The target is an MPN domain-containing protein from Sphingomonadaceae.

Target sequence: MSSIPVAPPRAAFRKLDAEHVAIALFAPIRDLATEVAMFAYVDSDWRLLGVRTRPSNETGTVDVPIRAIVADALVFDAAGVVMAHNHPSGDPTPSEGDRALTRRLARALDGVGVRLIDHLVLAGPETASFRRIGLL

Starting minibinder sequence: SIEEEVKEFLKDLKEEYKDDGLSKLSLTISEDGLISAYLDLTKASKEVREKIRERIEEFLESLGYDALIVPTDDGSIFLFIDADDDDDDDDQ

The predicted pose of the binder on its target:
């Protein structure tokens, strides 16, 4: 019996080069009862290197420690990050907190040569894209 | 099909552990074969979580598809399987 090594994600996964592919990847958070943020890290060829999740903080808002996200990007040697979170309310509209966090995160990642490719908000049957609506 | 094998595996896993803290299973299969699942293990012991992860790893190894197992800080698991490496070609 071969063992599976304890290592970072090792599979050469499909490319996350279209919004619908990212939506399909993030789909499991869509209907969760609490807010969860998910981060997909990709290489320069858009191939998935790894995924991380962050729960919302104790106050019910997504509390994304930017330092941890930047550190994960460097560990994966990522060229880009696609992030998503869900709104259990069913309203896909990004909050001001979502907007502020996204701007701060994009700036921090850019500072280490990593692009925040998009931020998707999954809410009921709907998805908002920061890139598509001009907030990135 | 791989999609049916994954569904059966996850359903069997849920039935086996439903009284041990595997409280919810969500599964999405895209038209192009990306399988994305969530296993809610927030109520499971660390020992049960570890056992379930081992079962998933063994299942994935037996199938040979590109896949990711993503544990969360609260002990749950997201599972991603790229079934678009299409086992119909492997049936040649």
């Amino acid at each position: 019996m071969s063992s599976i090594p304890v290592a970072p994600p090792r599979a050469a996964f499909r490319k996350l080069d279209a919004e619908h592919v990212a939506i399909a990847l993030f789909a499991p958070i869509r209907d969760l009862a609490t807010e969860v943020a998910m981060f997909a890290y990709v290489d320069s060829d858009w191939r998935l290197l790894g995924v991380r999740t962050r729960p919302s903080n104790e106050t019910g808002t997504v509390d994304v420690p930017i330092r941890a996200i930047v550190a994960d990007a460097l560990v994966f040697d990522a060229a880009g990050v696609v992030m998503a979170h869900n709104h259990p309310s069913g309203d896909p509209t990004p909050s001001e907190g979502d907007r502020a966090l996204t701007r701060r995160l994009a700036r921090a990642l850019d500072g280490v040569g990593v692009r925040l490719i998009d931020h998707l908000v999954l809410a009921g049957p709907e998805t908002a894209s920061f890139r598509r609506i001009g907030l990135l | 099909s791989i999609e049916e094998e994954v569904k059966e595996f996850l359903k069997d896993l849920k039935e086996e552990y439903k009284d041990d803290g595997l409280s919810k299973l969500s599964l999405t299969i895209s038209e192009d074969g990306l399988i994305s699942a969530y296993l809610d293990l927030t109520k499971a012991s660390k020992e049960v979580r570890e056992k379930i992860r081992e079962r998933i790893e063994e299942f994935l190894e037996s199938l040979g598809y590109d896949a990711l197992i993503v544990p969360t800080d609260d002990g749950s698991i997201f599972l991603f399987i790229d079934a678009d490496d299409d086992d119909d070609d492997d049936d040649q």

All structures and changes in binding described here come from computation, and none has been measured.

## Candidate 1

The binder's Phe80, on its fourth strand, rests against target Phe13, Leu25, Met38 and Val51, while helical Glu61 has no lasting target contact. What do Glu61Leu and Phe80Tyr do?

Prediction: The pair destabilizes the complex. Tyr80 hydrogen-bonds to the backbone of target Leu25 but leaves Met38 and Val51, and the binder's Ser36 and Asp82 lose backbone bonds to Leu25 and Arg14. The hydroxyl may disturb more than it adds, though Leu61, still out of contact, could contribute.

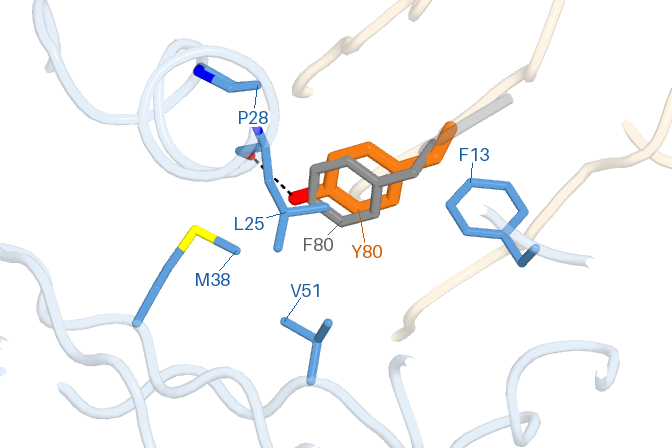
Phe80Tyr near target Phe13, Leu25, Met38 and Val51, with the old side chain gray, the new one orange and target residues blue. These views use one predicted model apiece and draw its polar contacts as dashes; a bond that most other predictions lack is treated as absent in the text.

## Candidate 2

On the binder's second strand, Ser36 hydrogen-bonds to the backbone of target Ala24 and Leu25 and touches Pro28. Helical Glu57 has no steady partner on the target. How do Ser36Thr and Glu57Trp fare?

Prediction: This candidate binds worse. Thr36 lies against target Leu25 and Pro28 without serine's hydrogen bonds, and Trp57 only grazes Ala7. Threonine keeps a hydroxyl, but its methyl group may prevent it from aiming at the backbone.

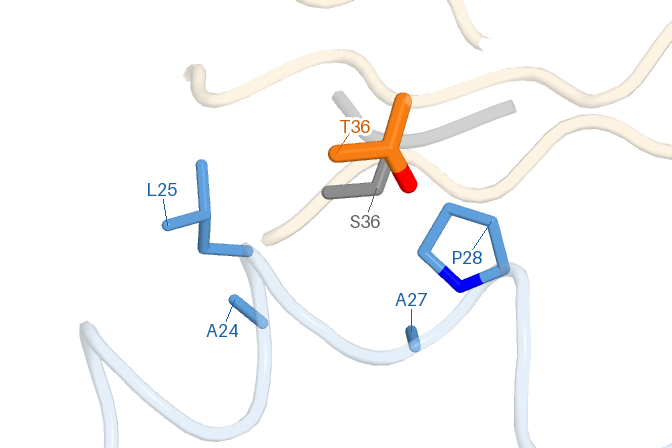
Ser36Thr beside target Ala24, Leu25, Ala27 and Pro28.

## Candidate 3

Two binder strand residues meet nonpolar surfaces: Leu34 contacts target Phe13, Ala24 and Leu25, and Phe78 contacts Pro28, Ile29, Met38 and Thr53. What follows from Leu34Phe and Phe78Val, with Glu57Val away from the interface?

Prediction: Computed affinity decreases sharply, and the binder cannot be placed reliably. Crowding at position 34 or a cavity at 78 is plausible, but there are no dependable contacts to decide between them.

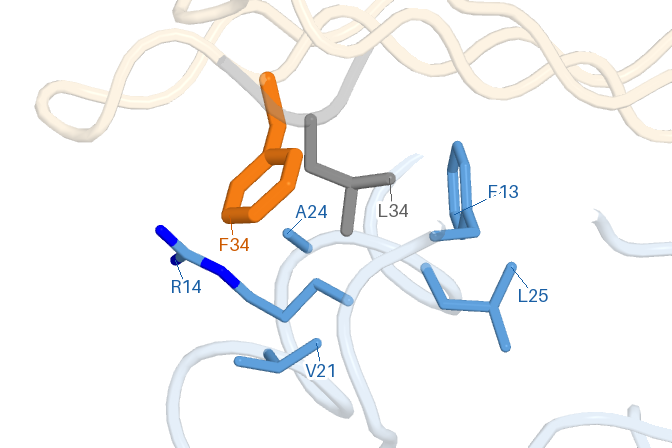
Leu34Phe with target Phe13, Arg14, Val21, Ala24 and Leu25.

## Candidate 4

The binder's Leu34 sits against target Phe13, Ala24 and Leu25, and its third-strand Leu68 against Pro9 and Leu48. What is the effect of Leu34Glu with Leu68Ile?

Prediction: The pair is computed to be highly unfavorable, with no trustworthy arrangement of the complex. Burying a carboxylate among nonpolar groups is costly, which makes Glu34 the likelier cause, although Ile68 is not tested separately.

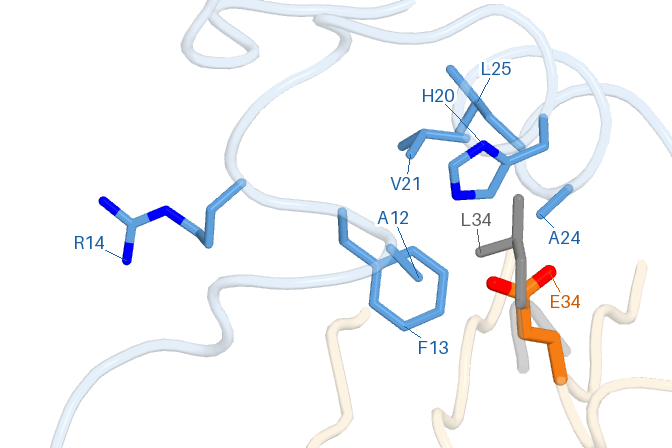
Leu34Glu among target Phe13, Arg14, Val21, Ala24 and Leu25.

## Candidate 5

Asp66, in a binder loop, touches target Ala11 and Phe13. Val6, in the binder's first helix, makes no regular target contact. How do Val6Leu and Asp66Glu compare with the working design?

Prediction: They come out behind. Glu66 merely brushes target Pro9 and Ala12, Leu6 stays out of contact, and the binder's Ser36 loses its bond to Leu25. The longer acid may fit this loop less closely.

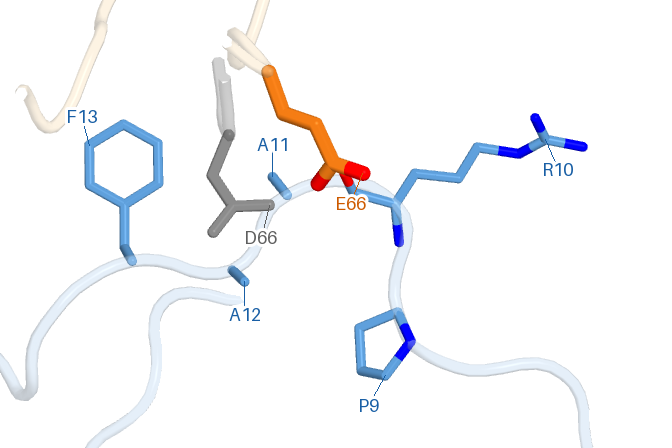
Asp66Glu alongside target residues Pro9 through Phe13.

## Candidate 6

The binder's second-strand Tyr38 leans on target Leu32, its loop residue Ala83 skims Arg14, and its Glu61 has no steady contact. What happens with Tyr38Leu, Glu61Met and Ala83Tyr?

Prediction: Modelled binding is much worse. All the new side chains make only glancing contact: Leu38 with target Pro28 and Leu32, Met61 with Val6, and Tyr83 with Arg14. Binder Ser36 also loses its bond to Leu25. Removing the ring at 38 may matter, though these contacts hardly explain so large a drop.

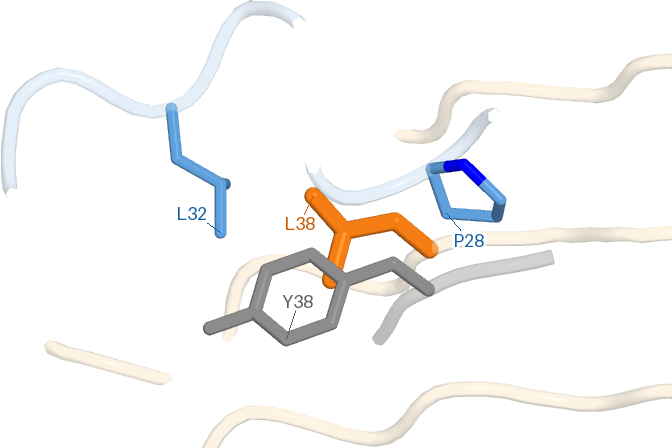
Tyr38Leu near target Pro28 and Leu32.

## Candidate 7

The binder's loop residue Asp32 holds target Arg14 through a salt bridge and a backbone hydrogen bond. Its third-strand Val70 touches target Val51. What comes of lengthening both, with Asp32Glu and Val70Met?

Prediction: Computed affinity decreases. Glu32 keeps the backbone bond but loses the salt bridge, and Met70 adds target Gly50. The binder moves, bringing its Lys24 against target Leu32 and breaking Ser36's bond to Leu25. The charge pairing seems to depend on side-chain length.

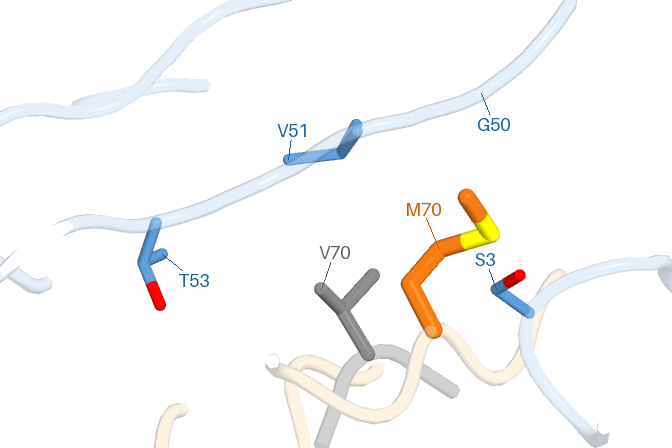
Val70Met with target Ser3, Gly50, Val51 and Thr53.

## Candidate 8

Binder Leu34 contacts target Phe13, Ala24 and Leu25, binder Tyr38 contacts Leu32, and binder Val70 contacts Val51. Where does the aromatic set Leu34Phe, Tyr38Phe and Val70Trp lead?

Prediction: The set destabilizes the modelled complex. Phe34 trades target Phe13 and Leu25 for Arg14 and Val21, while Phe38 retains Leu32. Trp70 adds Ser3, Met38 and a hydrogen bond to Thr53. Binder Asp84 takes over Asp32's salt bridge to Arg14, Ser36 loses Leu25's backbone, and Phe80 leaves Met38. The bulkier rings probably gain contacts by displacing others.

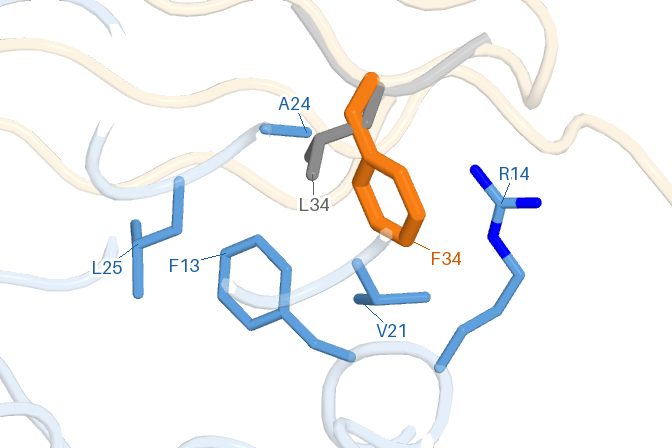
Leu34Phe amid target Phe13, Arg14, Val21, Ala24 and Leu25.

## Candidate 9

On the binder, first-strand Thr28 touches target Ala27, Leu68 touches Pro9 and Leu48, and helical Ser62 has no lasting contact. What do Thr28Met, Ser62Asp and Leu68Met bring?

Prediction: This candidate binds better, and all three substitutions enter the working design. Met28 still touches target Ala27, and Asp62 remains unengaged. Met68 keeps Leu48 and exchanges Pro9 for Phe13 and Gly50. Its flexible, unbranched chain may suit this nonpolar patch, but the credit cannot be divided.

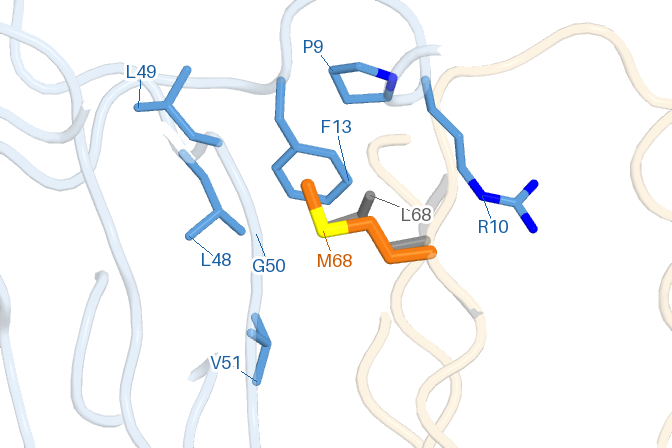
Leu68Met near target Pro9, Phe13, Leu48 and Gly50.

## Candidate 10

The binder's Leu34 now contacts target Phe13, Arg14, Ala24 and Leu25. Its Met68 meets Phe13, Leu48 and Gly50, and its loop residue Asp84 grazes Arg14. How do Leu34Tyr, Met68Phe and Asp84Asn fare?

Prediction: They come out far behind, and the model settles on no reliable placement. Rigid rings on both sides of target Phe13 may crowd it, but no contacts are available to support that inference.

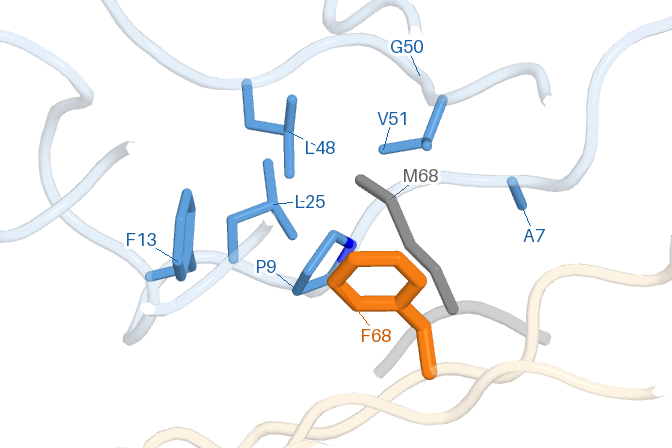
Met68Phe with target Pro9, Phe13, Leu25, Leu48 and Val51.

## Candidate 11

Along the binder's first strand, Ser26 makes no steady target contact and Met28 touches target Ala27. What happens with Ser26Asn and Met28Asn?

Prediction: The pair stabilizes the modelled complex and is carried forward. Asn26 rests on target Pro28 and hydrogen-bonds to its backbone and to Asp31. Asn28 keeps Ala27 and bonds to the backbone of Ala24, while binder Lys24 gains a salt bridge to Asp31. Short amides appear well suited to the exposed backbone of this target helix.

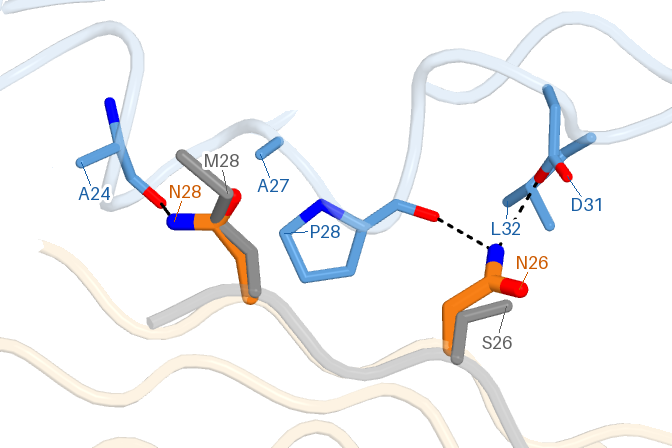
Ser26Asn and Met28Asn beside target Ala24, Ala27, Pro28 and Asp31.

## Candidate 12

Binder Lys24 pairs with target Asp31, and binder Asp66 now pairs with Arg10 while touching Phe13. Thr72, on the binder's third strand, skims target Thr53. What results from Lys24Gln, Asp66Pro and Thr72Gln?

Prediction: The combination is computed to be unfavorable. Gln24 only brushes target Asp31 and Leu32, Pro66 touches Ala12 and Phe13, and Gln72 still only skims Thr53. Binder Asn26 and Ser36 lose bonds to Asp31 and Leu25, and Phe80 replaces Met68 against Phe13. Losing the salt bridges along with these bonds is a plausible cause.

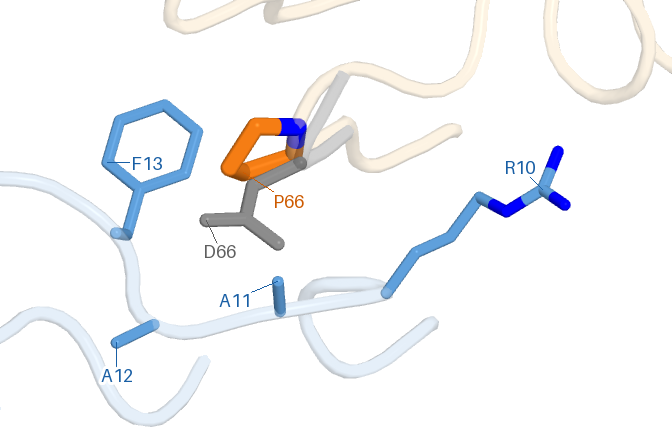
Asp66Pro next to target Arg10, Ala11, Ala12 and Phe13.

## Candidate 13

The binder's Val70 touches target Val51, its Thr72 grazes Thr53, and its Phe80 contacts Leu25, Met38 and Val51. What do Val70Phe, Thr72Gln and Phe80Ala do together?

Prediction: Computed affinity increases, and all three join the working design. Phe70 spans target Leu48, Gly50 and Val51, while Ala80 touches Phe13. Gln72 lies along Arg52 and Thr53, hydrogen-bonding to the Val51 and Thr53 backbone and the Thr53 side chain. Binder Asn28, Tyr38 and Asp66 gain contacts, though Met68 leaves Gly50 and the links to Asp31 disappear.

Gln72 formed no such bonds in candidate 12, so context evidently matters. Shrinking position 80 may make room for Phe70 and let the strand settle closer.

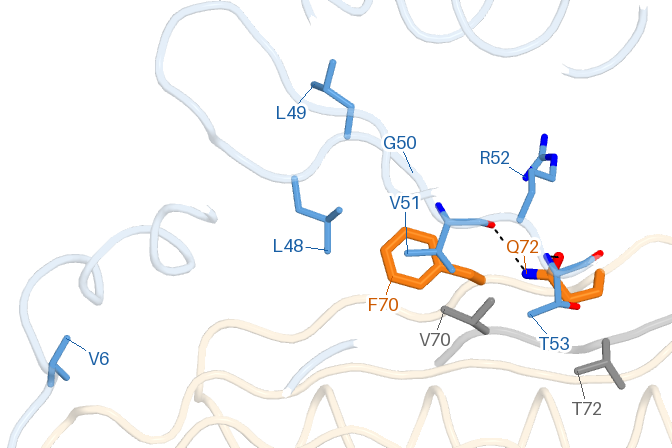
Val70Phe and Thr72Gln along target residues Leu48 through Thr53.

## Candidate 14

Binder Phe70 covers target Leu48, Gly50 and Val51, and binder Phe78 now contacts Leu25, Pro28, Met38 and Val51. What is the effect of Phe70Tyr and Phe78Lys?

Prediction: The pair greatly destabilizes the complex, leaving its geometry uncertain. Both substitutions bring polar groups to a largely nonpolar surface, and burying lysine's charge is probably the greater cost.

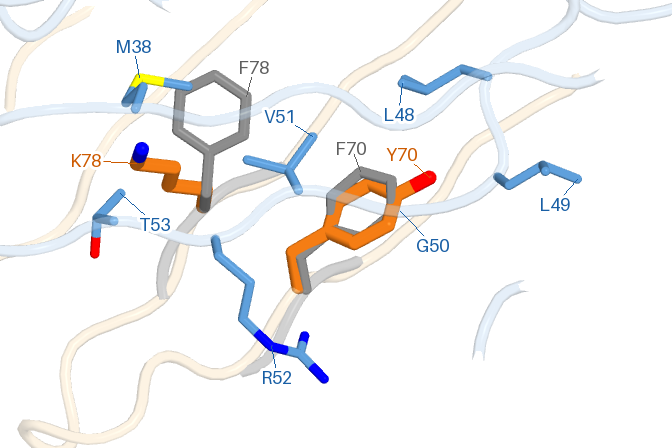
Phe70Tyr and Phe78Lys, overlaid on the earlier design's pose, with target Met38 and Leu48 through Thr53.

## Candidate 15

Binder Asp32 forms its salt bridge with target Arg14, Gln72 bonds to Val51 and Thr53, and loop residue Asp85 has no regular contact. How do Asp32Leu, Gln72Trp and Asp85Glu compare?

Prediction: This candidate binds far worse. Leu32 keeps the backbone bond to target Arg14 and touches His20 and Val21. Trp72 meets Ile29, Leu32 and Val36 and bonds to Thr53, but loses the backbone bonds. Glu85 stays free. The binder repositions, loosening its Tyr38, Met68 and Phe70. Added nonpolar contact apparently cannot replace the lost polar anchors.

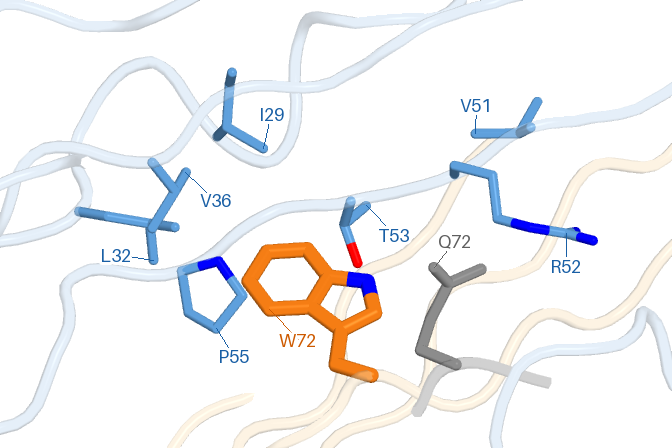
Gln72Trp with target Ile29, Leu32, Val36, Val51 and Thr53.

## Candidate 16

The binder's Asn26 hydrogen-bonds to the backbone of target Pro28, and its Phe78 contacts Leu25, Pro28, Met38 and Val51. What follows from Asn26Asp and Phe78Ile?

Prediction: Modelled affinity decreases. Asp26 still touches target Pro28 but loses the bond, as expected of a carboxylate with no hydrogen to donate. Ile78 exchanges Leu25 and Pro28 for Thr53, where binder Gln72 loses packing. Isoleucine seems too small to reach both the target's helix and its sheet.

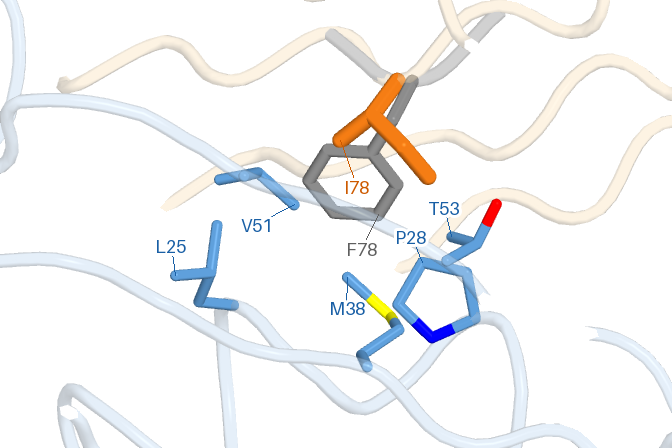
Phe78Ile among target Leu25, Pro28, Met38, Val51 and Thr53.

## Candidate 17

Binder Tyr38 touches target Leu32 and Thr53, and loop residue Tyr65 grazes Arg10. The binder's fourth-strand Asp82 touches Phe13 and holds Arg14 by a salt bridge and a bond to its backbone. What about Tyr38Arg, Tyr65Ile and Asp82Asn?

Prediction: They come out behind. Arg38 retains only target Leu32, Ile65 loses contact, and Asn82 hydrogen-bonds to Arg14 without a salt bridge. Binder Asn26, Asn28 and Asp66 also lose interactions. Removing the charge at 82 probably contributes.

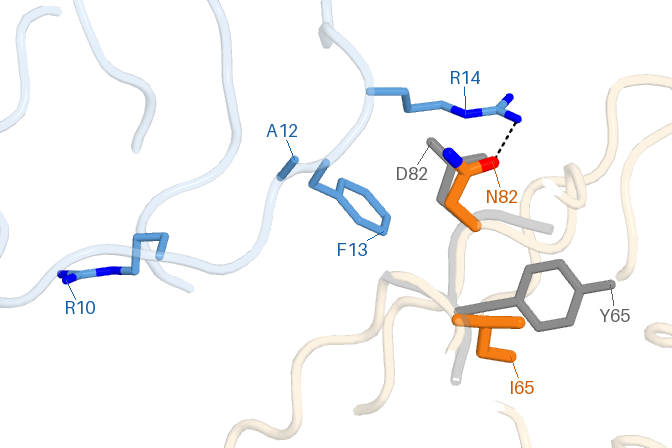
Asp82Asn and Tyr65Ile near target Arg10, Ala12, Phe13 and Arg14.

## Candidate 18

Binder Gln72 bonds to the backbone of target Val51 and Thr53, while Asp82 grips both the backbone and the charge of Arg14. What do Gln72Lys and Asp82Glu do?

Prediction: The pair is computed to be strongly unfavorable. Lys72 touches target Thr53 and Glu82 touches Phe13 and Arg14, but the hydrogen bonds and salt bridge are gone. Binder Phe70 also leaves Leu48. As at position 32, keeping the negative charge seems insufficient without aspartate's shorter reach.

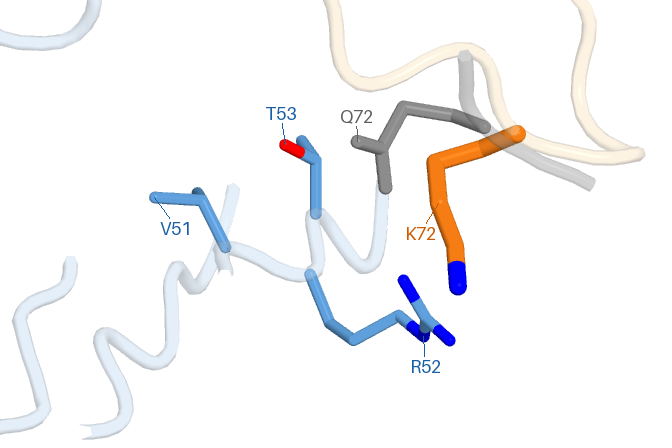
Gln72Lys beside target Val51, Arg52 and Thr53.

## Candidate 19

The binder's Ser36 bonds to the backbone of target Ala24 and Leu25, and its Gln72 to that of Val51 and Thr53. How do Ser36Ala and Gln72Ile fare?

Prediction: Modelled binding is much worse. Ala36 touches target Leu25 and Pro28, and Ile72 touches Thr53, but neither side chain can hydrogen-bond. Binder Tyr38, Phe70 and Phe78 lose contacts, despite a new salt bridge from Asp73 to target Arg54. The missing bonds probably help seat the surrounding residues.

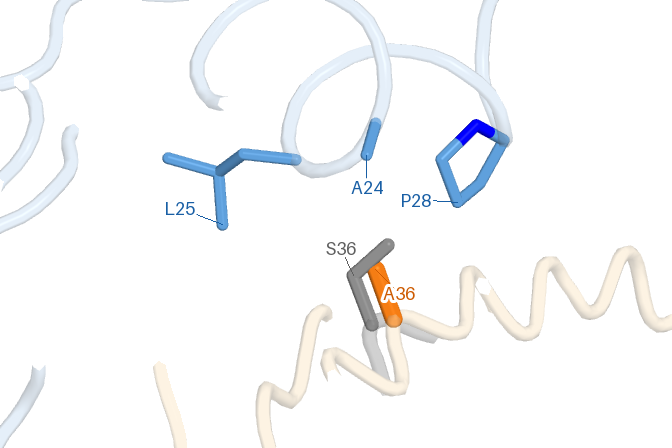
Ser36Ala next to target Ala24, Leu25 and Pro28.

## What the target asks of a binder

Candidate 13 is the best design overall, predicted to bind far better than the start, with a confidently modelled interface. It carries Ser26Asn, Thr28Asn, Ser62Asp, Leu68Met, Val70Phe, Thr72Gln and Phe80Ala.

Final sequence: SIEEEVKEFLKDLKEEYKDDGLSKLNLNISEDGLISAYLDLTKASKEVREKIRERIEEFLEDLGYDAMIFPQDDGSIFLAIDADDDDDDDDQ

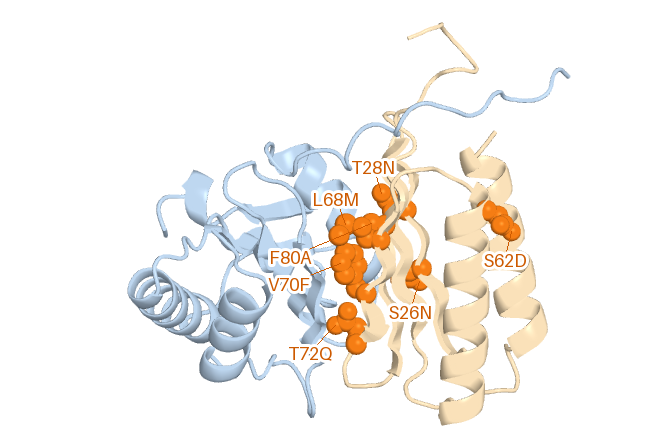
The final complex, with the target pale blue, the binder pale orange and side chains that differ from the start as orange spheres.

The predictions favor a fitted nonpolar center on the binder's sheet. Leu34, flexible Met68 and the rings of Phe70 and Phe78 cover target Phe13, Leu25, Met38, Leu48 and Val51. Small Ala80 accompanies the larger Phe70, and Tyr38 rests on target Leu32 and Thr53.

Around that center, they favor side chains that hydrogen-bond to the target's backbone: Asn26, Asn28 and Ser36 along Ala24 to Pro28, Gln72 at Val51 and Thr53, and Asp66 at Ala12. Aspartates at binder positions 32 and 82 pair with target Arg14.

They disfavor charges or rings at binder position 34, smaller or charged residues at 78, longer or neutral replacements for the aspartates, and loss of the backbone bonds from Ser36 or Gln72. Because every candidate combines substitutions, these preferences are inferences from groups of changes.